Designing a minibinder against a Desulfovibrionaceae response regulator receiver protein

The target is a response regulator receiver protein from Desulfovibrionaceae.

Target sequence: MATRKNVMIVEDEAITAMYLQKEISGMGLNVCCVADTGRKAIDYASSNQVDVILMDIRLKDNIDGINAAMIINNNIPVIFHTAFADEETMARASQTRPVAILEKPASLAQIRESISRALKKN

Starting binder sequence: SLEEERARLIEAFFRIMDAFDNNEPIEKIIKAAKKDFKAIGASDEQLDALEEALKAMKDPGRKDEFWKFLHRVQQEHRRRKEAEAAQ

All structures and binding effects here are computed and would need confirming by experiment.

The first variant, W to H at position 67, is thought to leave the binder less able to bind the target. In helix 4 of the binder, W67 rests against the target's T16, Y19, L20, H81 and P105 and hydrogen bonds to the backbone of A106. With histidine, no reliable pose emerges. Its smaller, more polar ring probably cannot cover that surface, and the starting sequence remains the working design.

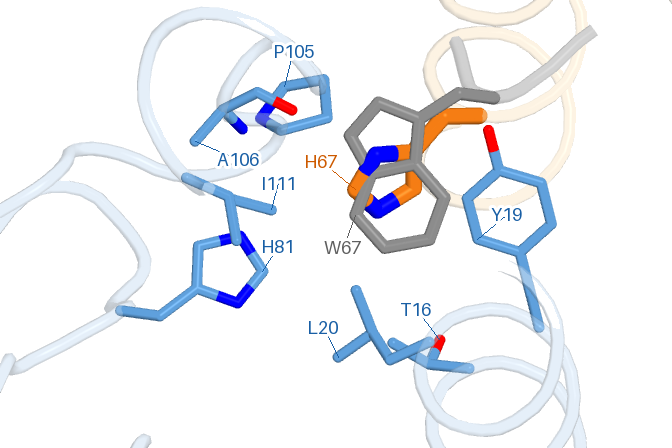
W to H at position 67 near target T16, Y19, L20, H81, P105 and A106, with the old side chain gray, the new one orange and target residues blue. These views use one predicted model apiece and draw its polar contacts as dashes; some don't hold up in repeat predictions, and the text doesn't count them.

Carrying D to H at position 18, the binder is probably weaker than the working design. D18, in helix 1, has no consistent target contact, so the contacts do not explain why the variant cannot be placed with confidence. Losing negative charge near the target's K22 may contribute. We keep D18.

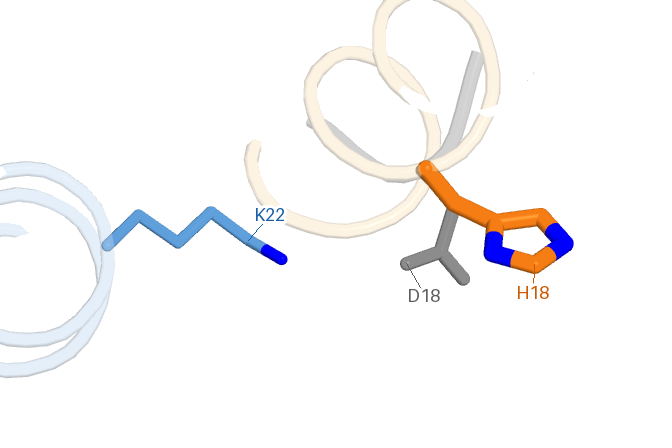
D to H at position 18, overlaid on the earlier pose, with target K22.

Predicted binding holds with K to D at position 63. This helix 4 lysine forms a salt bridge with the target's E23, whereas aspartate puts like charges together. Elsewhere, binder D64 gains packing against target L108, while contacts with target A14 and I15 are lost. The salt bridge appears dispensable, but without a gain the mutation is not adopted.

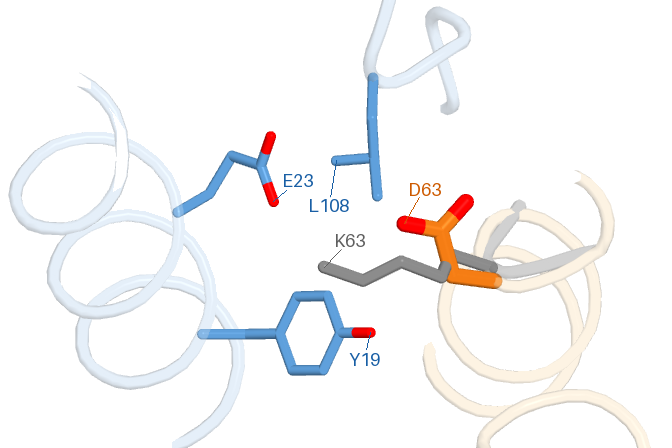
K to D at position 63, with target Y19, E23 and L108.

The variant with I to A at position 10 is expected to bind about as well as the working design. In helix 1, isoleucine touches the target's A14 and I15, and alanine reaches only I15. A large side chain seems unnecessary here. I10 stays for now.

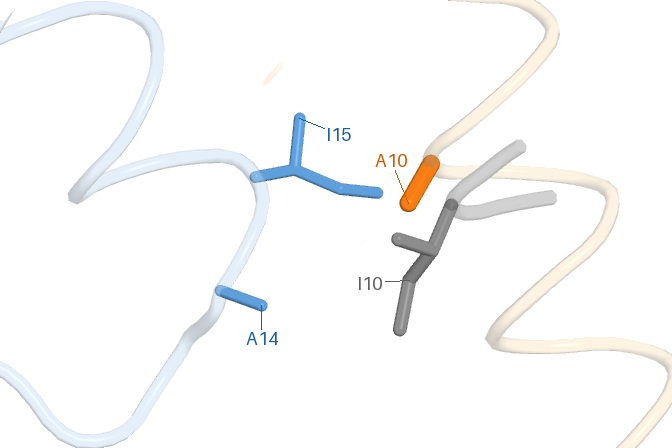
I to A at position 10, with target A14 and I15.

With D to N at position 21, the binder is probably much weaker. D21, in helix 1, makes a salt bridge with the target's K22, and the asparagine variant has no dependable pose. Since the two side chains are similar in shape, charge is the likely explanation. We retain D21.

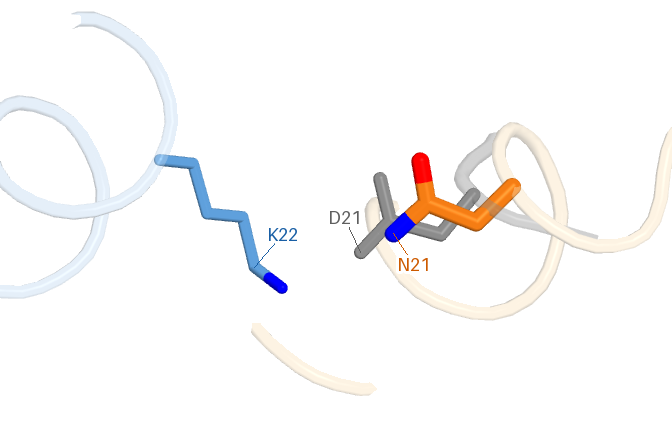
D to N at position 21, overlaid on the earlier pose, with target K22.

Modelled binding worsens sharply with H to R at position 71. The helix 4 histidine lies against the target's K104 and P105, but with arginine the binder's placement becomes uncertain. A long, positive side chain plausibly suits this lysine and proline less well than a compact ring. H71 remains.

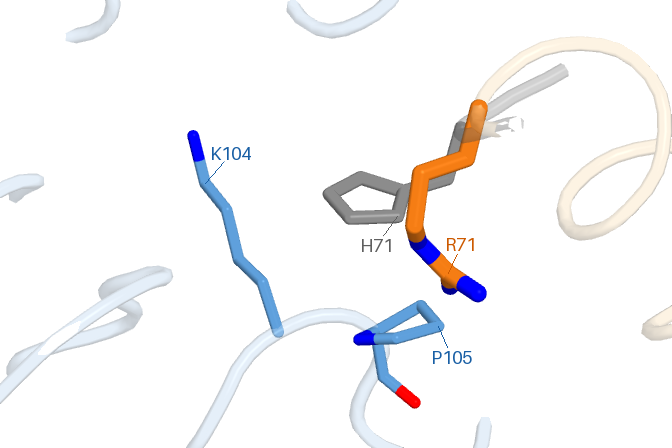
H to R at position 71, overlaid on the earlier pose, with target K104 and P105.

The variant with F to A at position 14 is thought to be far better able to bind. Both side chains contact the target's M18 from helix 1, so the contacts alone do not explain the gain. Perhaps the ring crowds the interface, while alanine fits easily and favors a helix. This variant becomes the working design.

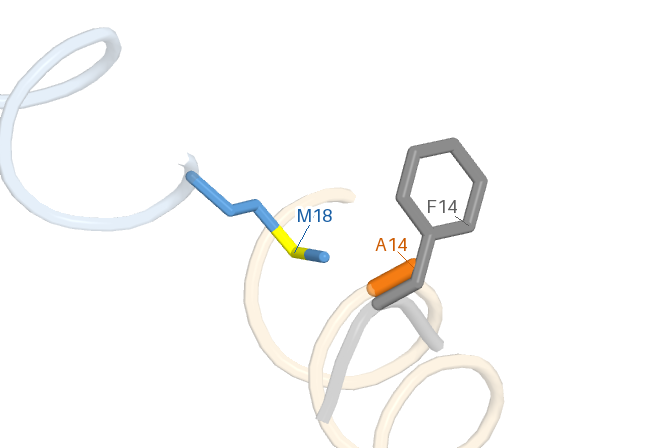
F to A at position 14, with target M18.

Carrying F to L at position 13, the binder is probably far weaker than this new working design. Leucine still meets the target's I15 from helix 1, as phenylalanine does. However, binder A14 loses target M18, and binder M57 loses target Y19. The exact shape of phenylalanine may help seat the binder, and we keep it.

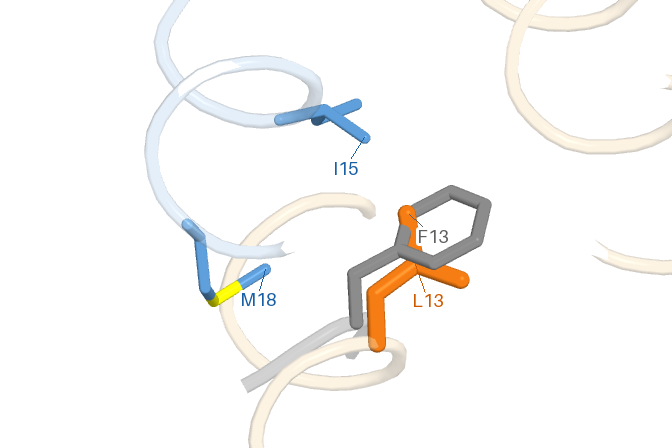
F to L at position 13, with target I15 and M18.

Computed binding worsens with K to Q at position 63. In the current working design, K63 pairs with target E23 and also packs against L108, whereas glutamine only grazes Y19 and L108. Binder R6 also loses its salt bridge to target E13. Because aspartate was tolerated at 63 earlier, losing the E23 pairing is an incomplete explanation. K63 stays.

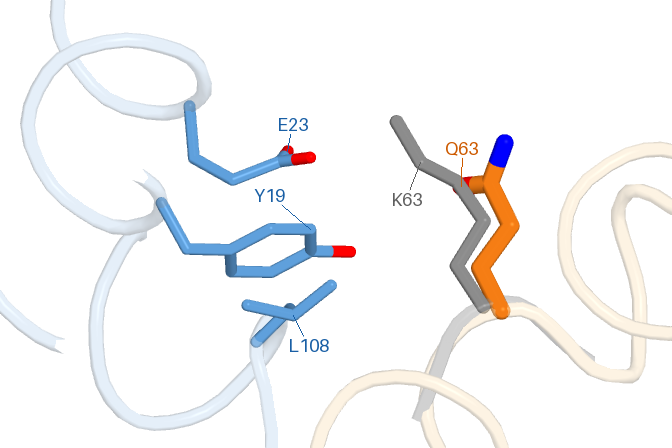
K to Q at position 63, with target Y19, E23 and L108.

The variant with K to H at position 68 is predicted to be just as able to bind. The helix 4 lysine only brushes the target's P105. Histidine settles against it, and binder W67 adds a contact with target L108. Extra contacts need not bring a benefit, and the working design is unchanged.

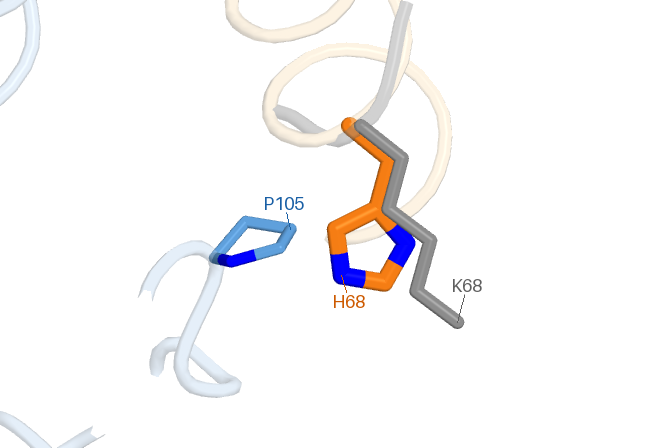
K to H at position 68, with target P105.

With W to M at position 67, the binder is probably a great deal weaker. It adopts a different pose, in which methionine makes no lasting contact with the target. Although hydrophobic, this flexible chain lacks tryptophan's broad face and the ring NH that can donate a hydrogen bond. We keep W67.

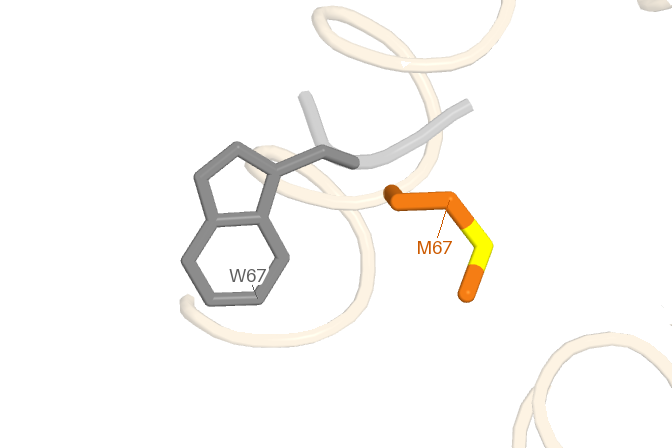
W to M at position 67, with the old binder overlaid on the new pose and no target residue near enough to draw.

Predicted binding falls steeply with D to T at position 64. From helix 4, aspartate sits against the target's S107 and hydrogen bonds to the backbone of L108. Threonine gives no trustworthy pose. A carboxylate is a good acceptor for a backbone NH, and a shorter, neutral side chain may be a poor substitute. D64 is retained.

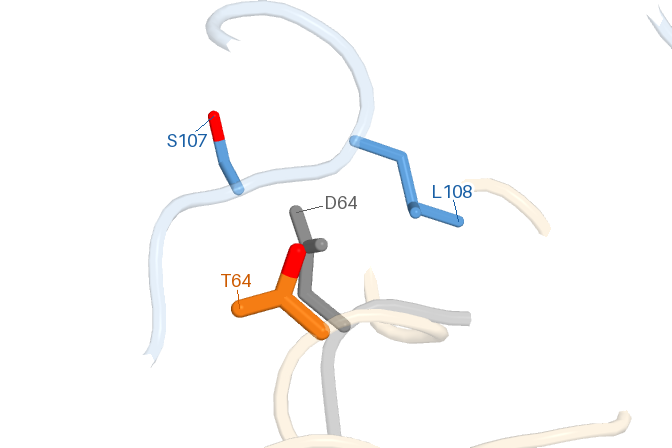
D to T at position 64, with target S107 and L108.

The variant with D to S at position 64 is thought to be much less able to bind. Serine maintains neither of aspartate's contacts with target S107 and L108. As serine is unbranched, threonine's branching cannot be the whole explanation, and both results point to aspartate's reach and charge. Again D64 stays.

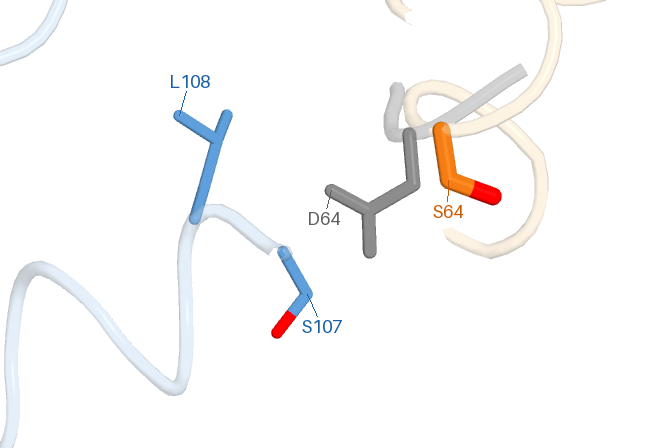
D to S at position 64, with target S107 and L108.

Carrying F to Y at position 13, the binder is probably far weaker. Tyrosine keeps the contact with target I15 and adds M18 and Y19, while binder K68 gains target P105. Yet binder A14 loses M18, and binder M17 loses both M18 and Y19. The added hydroxyl may displace these neighbors. Together with leucine, this suggests a close fit for F13, which we keep.

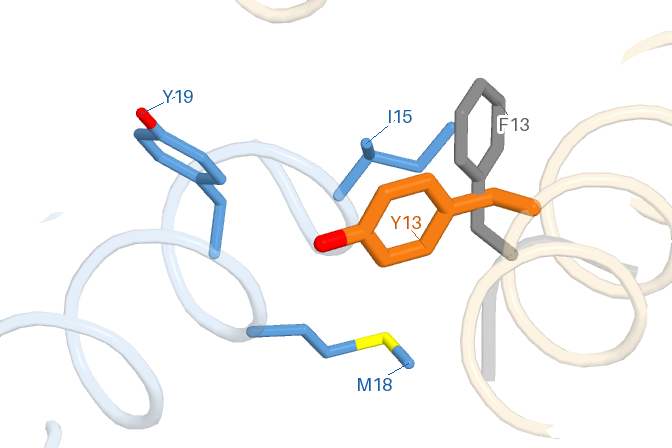
F to Y at position 13, with target I15, M18 and Y19.

Modelled binding drops substantially with L to F at position 9. Either side chain contacts the target's I15 from helix 1. Binder W67 gains target L108 and I111, and binder R78 gains a salt bridge with target D12, but binder M17 loses target M18. The contacts give no clear cause, though the larger ring may shift the helix. L9 remains.

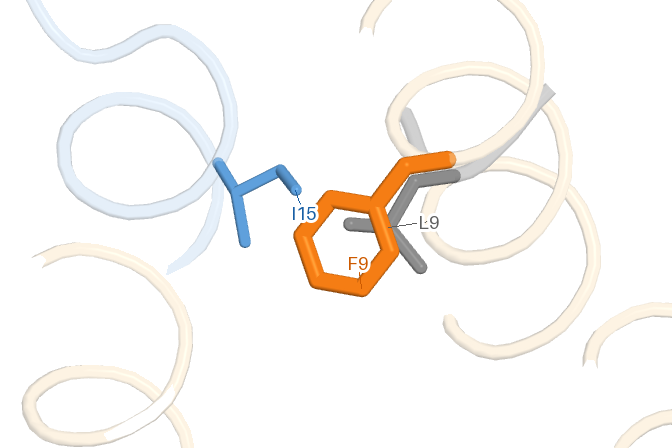
L to F at position 9, with target I15.

The variant with W to L at position 67 is expected to bind far less well. Leucine reaches only the target's Y19 and L108, and the hydrogen bond to A106 disappears. Binder K63 makes new contacts with target Y19 and E23, but binder M17 and Q74 lose some of theirs. Like histidine and methionine, leucine seems too small for this site, so W67 stays.

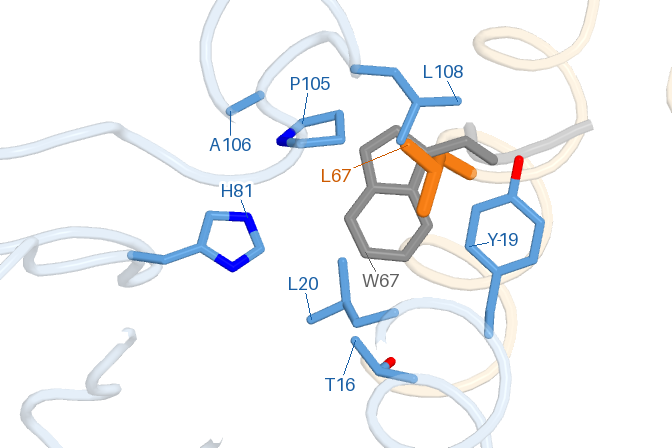
W to L at position 67, with target T16, Y19, L20, H81, P105, A106 and L108.

With R to L at position 6, the binder is probably much stronger. This helix 1 position trades a salt bridge with the target's E13 for packing against I15. Binder Q74 exchanges a hydrogen bond to target T16 for bonds to the backbone of target A14 and I15. Binder W67 gains target L108, while contacts from binder A14 and M57 lapse. Covering the hydrophobic I15 plausibly outweighs an exposed ion pair, and this variant becomes the working design.

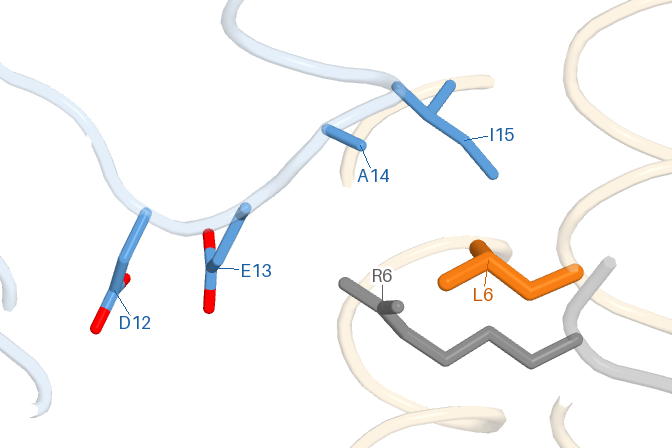
R to L at position 6, with target D12, E13, A14 and I15.

Computed binding improves with I to V at position 10. Isoleucine now touches only the target's A14, whereas valine contacts A14, I15 and M18. Binder L6 also gains target A14, and binder A14 regains target M18. Valine may let the helix sit closer while preserving packing that alanine, neutral in the starting design, could not supply. We carry V10 forward.

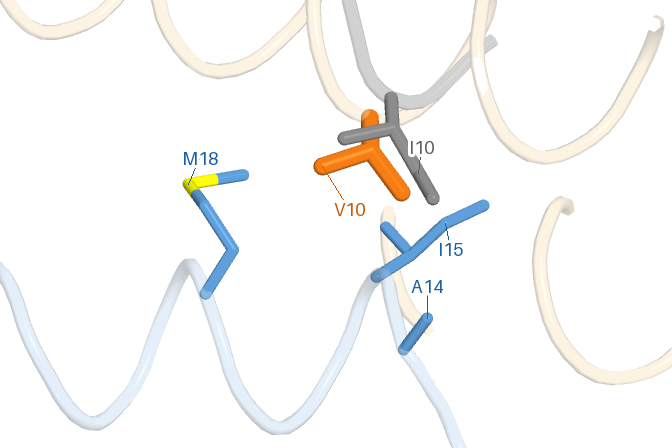
I to V at position 10, with target A14, I15 and M18.

The variant with Q to L at position 75 is thought to bind just as well as the working design. Leucine gives up this helix 4 glutamine's hydrogen bond to the target's E13 and finds no stable contact. Binder Q74 forms a hydrogen bond to E13 instead, which may compensate. The mutation is not adopted.

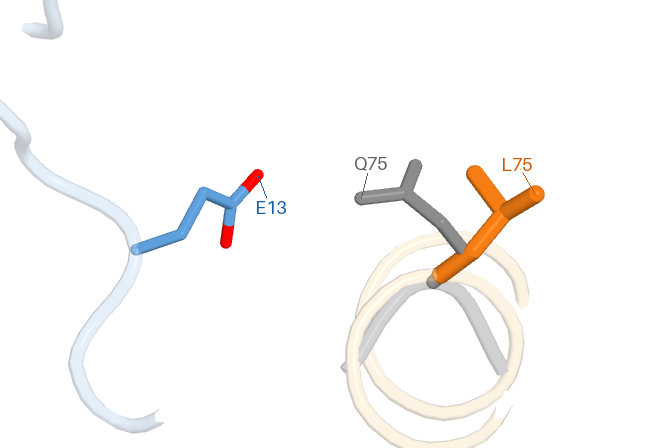
Q to L at position 75, with target E13.

The best design overall combines F to A at position 14, R to L at position 6 and I to V at position 10. It is predicted to bind far better than the starting design, with a confidently modelled interface.

Final binder sequence: SLEEELARLVEAFARIMDAFDNNEPIEKIIKAAKKDFKAIGASDEQLDALEEALKAMKDPGRKDEFWKFLHRVQQEHRRRKEAEAAQ

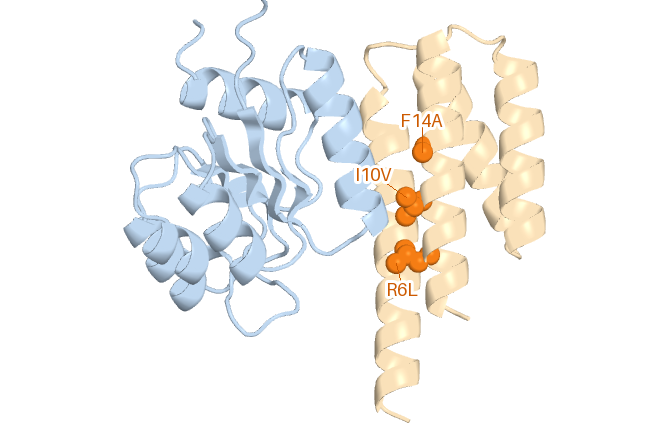
The final complex, with the target pale blue, the binder pale orange and the side chains that differ from the start shown as orange spheres.

For this target, the predictions favor closely fitted hydrophobic side chains on binder helix 1, facing the target's A14, I15 and M18. That means leucine at 6 and 9, valine at 10, phenylalanine at 13 and alanine at 14. They argue against aromatic bulk at 9 or 14, and against leucine or tyrosine at 13. They also favor keeping aspartates at 18 and 21, near target K22, with D18 making the salt bridge in the final model.

On binder helix 4, the predictions favor tryptophan at 67 to span the surface around target Y19 and P105, aspartate at 64 to meet the L108 backbone, and histidine at 71 against K104 and P105. Avoid smaller side chains at 67, serine or threonine at 64, arginine at 71 and glutamine at 63. Positions 68 and 75 appear more forgiving. Throughout, predicted binding seems to depend more on how well a side chain fits than on how many contacts it adds.